Scientist: The target is cobalamin biosynthesis protein CbiX from Rhodobacterales.

Target sequence: MSGTKSPSPKAPATDEDQAPIEALIVSHGQPSDPEPAEQALAEYAAVIQAALPDHVIRSATLAAPGKLEAQLAQMEDGGVIYPLFMADGWFVRTALIKRISEAALGIVVSIMPPYGLASSLPKVAAENVRKELAATGSDKLLVVAHGSAFGDAPAASARLFTDRLQAELPDLTIELGFLEQEPSIGDKAKALGPGAICLPFFAMKGDHVRLDVPAALKMGGFEGTIMPSISHIEGAEQIAIDALSLALSKRRRG

Starting minibinder: MIRIVITFPEDDGTITVLIIFRIPDDDDLDEDDLKRLVEDAGGIGLAFLEKKGVTDVRASLEPSDDGDVVLSLKIFRDEDDKVLVEVRIFRDDD

Predicted structure:
Amino acid sequence: MSGTKSPSPKAPATDEDQAPIEALIVSHGQPSDPEPAEQALAEYAAVIQAALPDHVIRSATLAAPGKLEAQLAQMEDGGVIYPLFMADGWFVRTALIKRISEAALGIVVSIMPPYGLASSLPKVAAENVRKELAATGSDKLLVVAHGSAFGDAPAASARLFTDRLQAELPDLTIELGFLEQEPSIGDKAKALGPGAICLPFFAMKGDHVRLDVPAALKMGGFEGTIMPSISHIEGAEQIAIDALSLALSKRRRG
Amino acid sequence: MIRIVITFPEDDGTITVLIIFRIPDDDDLDEDDLKRLVEDAGGIGLAFLEKKGVTDVRASLEPSDDGDVVLSLKIFRDEDDKVLVEVRIFRDDD
Repeated sequence: MSGTKSPSPKAPATDEDQAPIEALIVSHGQPSDPEPAEQALAEYAAVIQAALPDHVIRSATLAAPGKLEAQLAQMEDGGVIYPLFMADGWFVRTALIKRISEAALGIVVSIMPPYGLASSLPKVAAENVRKELAATGSDKLLVVAHGSAFGDAPAASARLFTDRLQAELPDLTIELGFLEQEPSIGDKAKALGPGAICLPFFAMKGDHVRLDVPAALKMGGFEGTIMPSISHIEGAEQIAIDALSLALSKRRRG
Repeated sequence: MIRIVITFPEDDGTITVLIIFRIPDDDDLDEDDLKRLVEDAGGIGLAFLEKKGVTDVRASLEPSDDGDVVLSLKIFRDEDDKVLVEVRIFRDDD
């Protein structure tokens, strides 16, 4: 016979001044200095929020202590998490799930496919590349990516994107170079010559994009234009808006 | 703290995180206890698959080489070995 125990905690009162988070945009962030990356991601999320005004969209990086957990605690049951990541690797499959397990008790959440795997991304990138080629007169493109010493998922993602981009731009010479593995950015820049343009296959404008990529390009004799990173080219926010709009509409049908 | 997480990878690449159990690590839990826990959670995952009419599956219990994941169980679709359910046990470090 069940006796009276202490009452279960009441469900948190939902009031009209505080709406649960329906979508949370997550990026890696910068552990050594988290606040600028948090602000940059929040500005990115604000663009998306403005395009989807009927939904509550917020952001957090993995790096700022307690920020992700606080946002997860505010999530609506059935809410979605959008990884602003370039690959479906360890961060998405393990680290993010571990962080969710620490914070998101008693609800169901769905982790969307990461930004870098969006099927529309190669076409959007190709339009941006065409504009840059027309503006500069270049006929060569170097895609640059981080790579990894610890598994093939990041390189595989970058190669898939590059192959799909090549299909959109069949007459263009396109090469792919990495920061953390062979073939290196420097070697590929040297092979292409100084007039190539560069497309950074990175989710955010962290220290790699600001410092390491330009340094590696310079070592290879690169003198061309470095385009905005793939998450910030023209049309990039619309990819995220479309992905989130679709994901949010699916959880409401039923 | 021991956390047991049941996830459902979807065909479109979405990962649904359905069930999270938290168990104090101050019990004398041994490997057989953890195996029982992960198998019980696998049964929950299997029940969800059966409710959707998915029946031709197999399960595999695997130790993890990720330092934070102590034990893993996967339920595969027989036809193509696609992972339909993954159960993981996380054990907090000090």

All structures and effects here come from computational prediction, not measurement, and real binding may differ.

True or false: T14Y is predicted to boost the binder's affinity.

Colleague: True, predicted affinity goes up. Thr14, on the binder's second strand, only grazes the target. Tyrosine reaches the target's Met112, Pro113 and Ala247, a nonpolar patch that probably suits a broad ring. The binder's Ile15 also picks up the target's Arg93. This becomes the baseline.

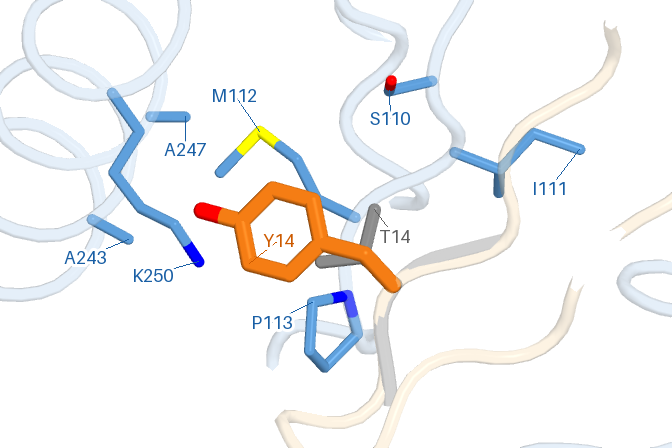
T14Y near the target's Met112, Pro113 and Ala247, with the old side chain gray, the new one orange and target residues blue. Each close-up shows one of several predicted models, with close polar atoms joined by dashes; the text counts only contacts that most of the models share.

Scientist: If we make V5A/L18K/D92E, do we lose predicted affinity?

Colleague: Yes, it falls sharply, and no reliable pose emerges. In the baseline, Val5 rests on the target's Ile97, Leu18 rests on its Val108, and Asp92 lies near its like-charged Glu102. Weakening two nonpolar contacts while keeping that repulsion could explain it, but no one mutation can be blamed.

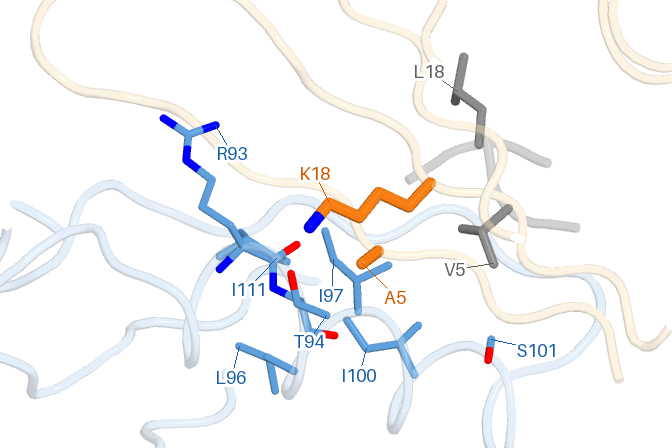
V5A and L18K laid onto the earlier pose, with the target's Ile97, Ile100 and Ser101.

Scientist: Is T7W expected to keep, gain or lose binding?

Colleague: It is likely to lose a great deal. Threonine and tryptophan both touch the target's Ile97 from the binder's first strand, so the contacts hardly explain the drop. The large ring may crowd a space that fits a small residue.

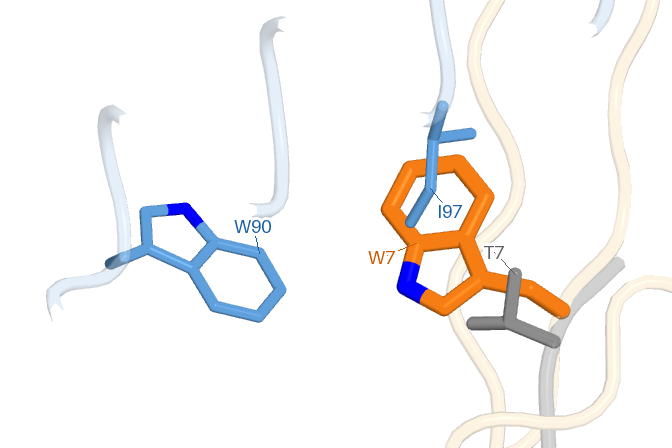
T7W beside the target's Trp90 and Ile97.

Scientist: True or false: I15Q would raise predicted affinity.

Colleague: False; it goes down in the model. The backbone hydrogen bond to the target's Ile111 survives, but glutamine gives up isoleucine's contact with the target's Arg93. A branched nonpolar side chain probably fills this spot better than a flexible amide.

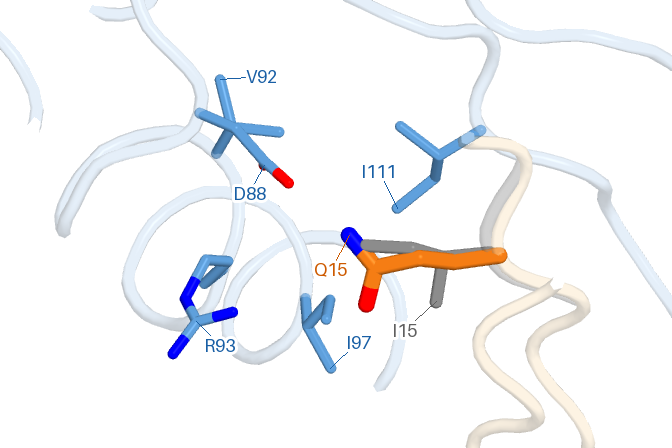
I15Q with the target's Arg93, Ile97 and Ile111.

Scientist: Does V17A/R88A cost us predicted affinity?

Colleague: Yes, heavily, with no dependable pose. The binder's Val17 sits against the target's Ile100 and Val109 and pairs with the backbone of Val109, while the binder's Arg88 only skims the target's helix at Thr94 and Ile97. That makes shrinking the valine the likelier cause, though the two changes come together.

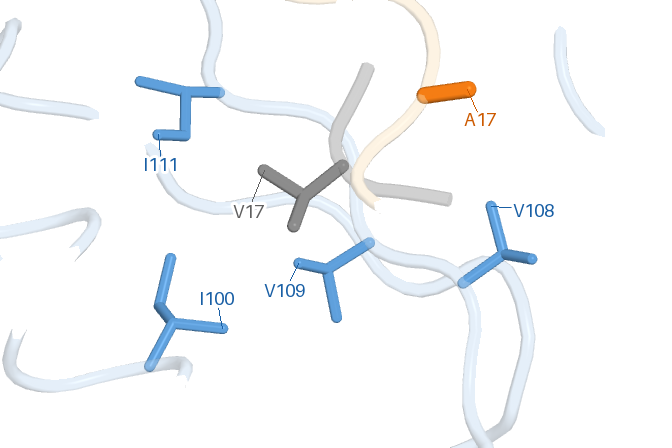
V17A laid onto the earlier pose, near the target's Ile100, Val109 and Ile111.

Scientist: What is the forecast for R3F/T16Q/I20S: keep, gain or lose binding?

Colleague: Likely to lose it. The binder's Arg3 makes a hydrogen bond to the target's Ser101 and a salt bridge to Glu102, whereas phenylalanine just lies against them. Gln16 reaches the target's Val108, and Ser20 touches Ser101 as isoleucine did. The binder's Arg22 also loses its hydrogen bond to Ser101's backbone. Fewer polar links may matter, but the mutations can't be separated.

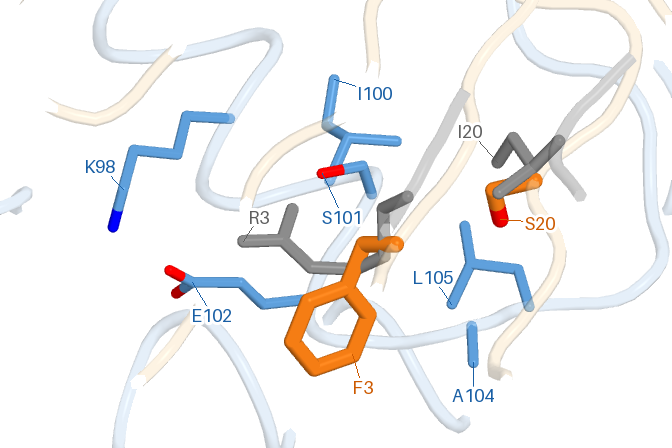
R3F and I20S around the target's Ser101, Glu102 and Leu105.

Scientist: True or false: V17Q should strengthen modelled binding.

Colleague: False; modelled affinity collapses, and the pose becomes uncertain. This time position 17 changes alone. Burying a polar amide against the target's Ile100 and Val109 is probably costly and may disrupt the strand pairing. Together with the alanine variant, it suggests this site needs a nonpolar side chain of about valine's size.

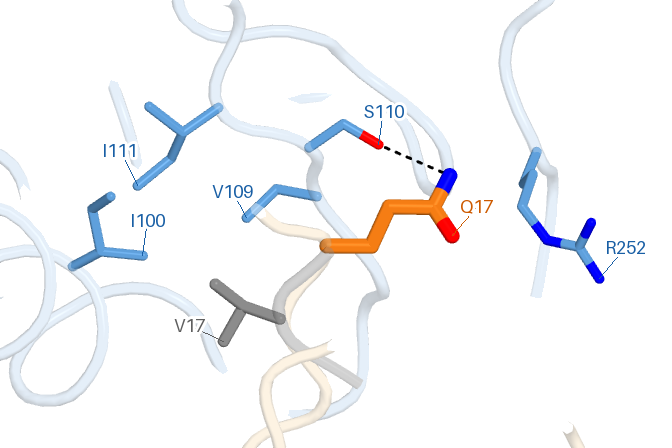
V17Q beside the target's Ile100, Val109 and Ile111.

Scientist: If we make Y14R, does predicted affinity suffer?

Colleague: Yes, it falls. Arginine makes only glancing contact where tyrosine covers the target's Met112, Pro113 and Ala247, and it forms no bond in exchange. Its positive charge may also be unwelcome near the target's Lys250.

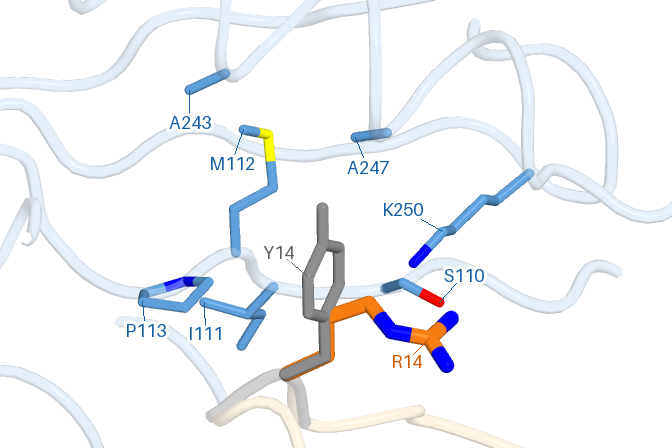
Y14R with the target's Met112, Pro113, Ala247 and Lys250.

Scientist: Should we expect I19P to keep, gain or lose binding?

Colleague: Likely to gain. Ile19, on the binder's second strand, has no lasting target contact, while proline nestles against the target's Gly106, Ile107 and Val108. Proline often disrupts strands, but here its ring may fit the target's loop. Elsewhere, the binder's Asp66 and Arg88 gain hydrogen bonds to the target's Trp90 and Thr94, while binder residues 3, 5 and 15 each shed a contact. We carry Pro19 forward.

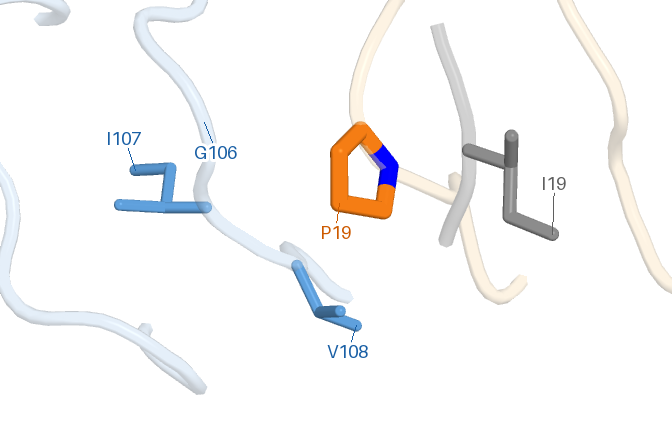
I19P against the target's Gly106, Ile107 and Val108.

Scientist: True or false: L18R is predicted to improve affinity.

Colleague: False; predicted affinity stays level. Leucine now only brushes the target's Ile107, and arginine lies along the target's Val108. The position is probably exposed enough to accept a charge. The baseline is unchanged.

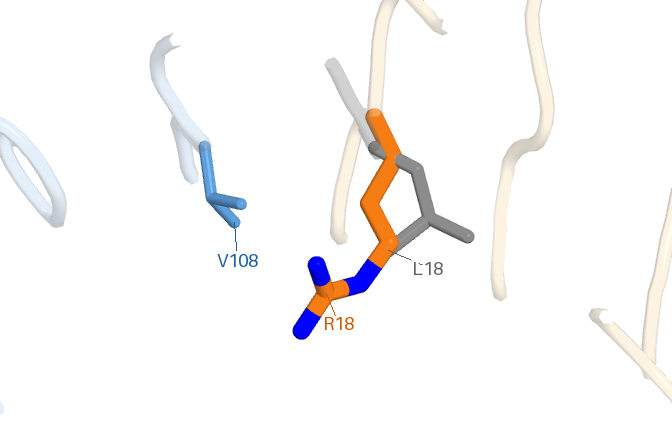
L18R next to the target's Val108.

Scientist: Would F90Q lower the computed affinity?

Colleague: Yes, it drops. Phe90, on the binder's fifth strand, leans on the target's Lys98. Glutamine trades that for a hydrogen bond to the target's Ser101, and the binder also loses Val17's side-chain contact with Val109 and Arg88's bond to Thr94. A ring against lysine's hydrocarbon stem seems worth more than the new bond.

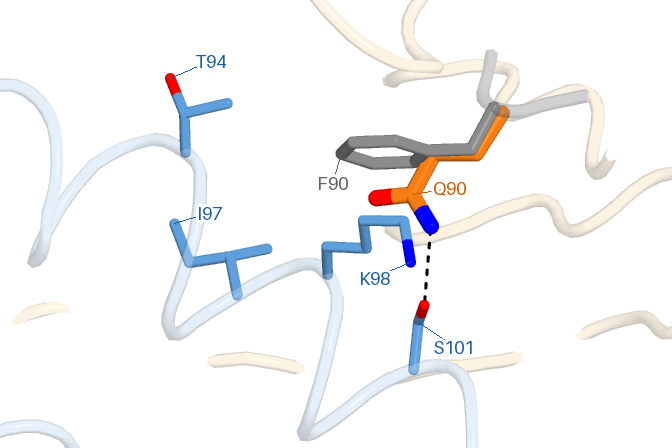
F90Q near the target's Lys98 and Ser101.

Scientist: And is Y14F expected to keep, gain or lose binding?

Colleague: Likely to keep it. Phenylalanine covers the same target residues, Met112, Pro113 and Ala247, so tyrosine's hydroxyl appears dispensable. Tyr14 stays in the baseline.

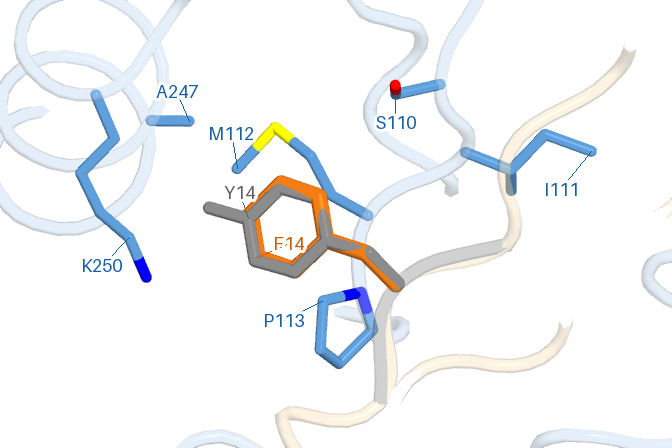
Y14F with the target's Met112, Pro113 and Ala247.

Scientist: True or false: Y14N would increase predicted affinity.

Colleague: False; it holds steady in the prediction. Asparagine abandons the nonpolar patch but hydrogen-bonds to the target's Ser110. The binder's Pro19 also gains contact with the target's Ile100 and a backbone bond to Gly106. These may compensate, so a ring is not the only option at 14. We still keep tyrosine.

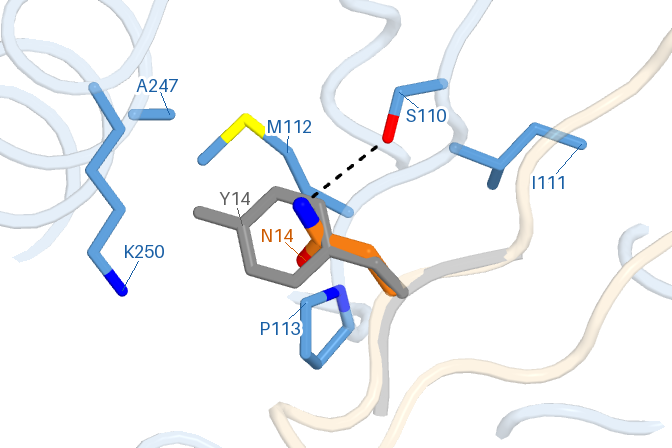
Y14N near the target's Ser110, Met112 and Pro113.

Scientist: If we make R3A/I20V, is affinity predicted to fall?

Colleague: No, it is predicted to rise. Alanine gives up arginine's hydrogen bond to the target's Ser101 and its contact with Glu102, but sits against Ser101. Valine leaves Ser101 and just grazes the target's Leu105. Meanwhile, the binder's Val5 regains the target's Ile97, and Pro19 reaches Ile100 and Ala104. Smaller side chains may let the sheet settle closer to the helix, though neither mutation can take the credit alone. Both join the baseline.

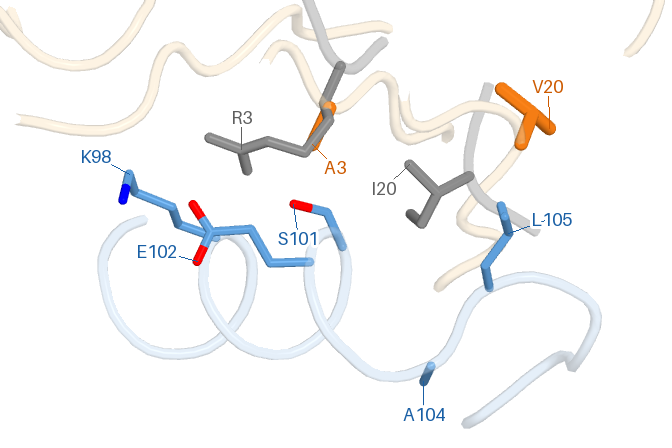
R3A and I20V around the target's Ser101, Glu102 and Leu105.

Scientist: What about L18R/F21K/D68F: is binding expected to hold, rise or fall?

Colleague: Likely to rise. In a binder loop, Asp68 touches the target's Lys98, and phenylalanine spans both Lys98 and Trp90. Arg18 rests on the target's Val108, while Lys21, like the phenylalanine before it, scarcely meets Leu105. The binder's Asp92 gains a salt bridge to Lys98, and Phe90 adds contact with Ser101. Since L18R alone was neutral earlier, the new ring is a plausible contributor, but it is not tested separately. All three are kept.

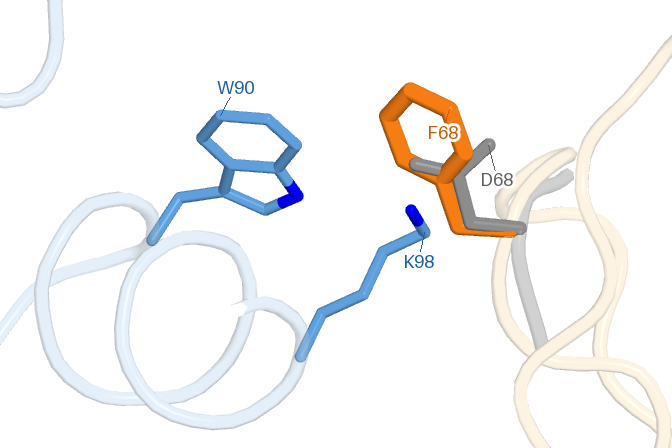
D68F with the target's Trp90 and Lys98.

Scientist: Which design comes out best overall?

Colleague: That last variant, carrying R3A/T14Y/L18R/I19P/I20V/F21K/D68F. It has a confidently modelled interface and is predicted to bind far better than the start.

Final sequence: MIAIVITFPEDDGYITVRPVKRIPDDDDLDEDDLKRLVEDAGGIGLAFLEKKGVTDVRASLEPSDDGFVVLSLKIFRDEDDKVLVEVRIFRDDD

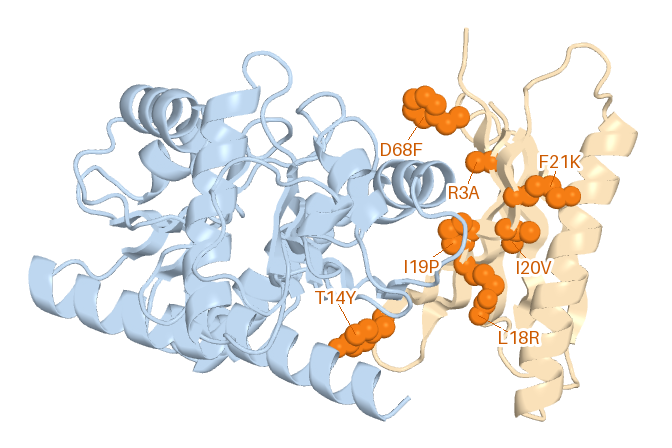
The final complex, with the target pale blue, the binder pale orange and side chains that differ from the start as orange spheres.

Scientist: So what does this target want from a binder?

Colleague: The predictions favor a strand that pairs with the target's Val109 and Ile111 through binder residues 17 and 15, with nonpolar side chains at both. Val17, against the target's Ile97, Ile100, Val109 and Ile111, looks especially sensitive. Proline suits binder position 19, and position 14 takes either a ring over the target's Met112, Pro113 and Ala247 or an asparagine bonded to Ser110.

Facing the target's helix, they favor compact residues at binder positions 5 and 7 and, as a pair, at 3 and 20. Phenylalanine suits binder position 90, and probably 68, around the target's Lys98. At the rim, the binder's Asp12 and Asp92 form salt bridges with the target's Lys250 and Lys98, and position 18 tolerates arginine. The changes to avoid in the binder are tryptophan at 7, arginine at 14, and glutamine at 15, 17 or 90.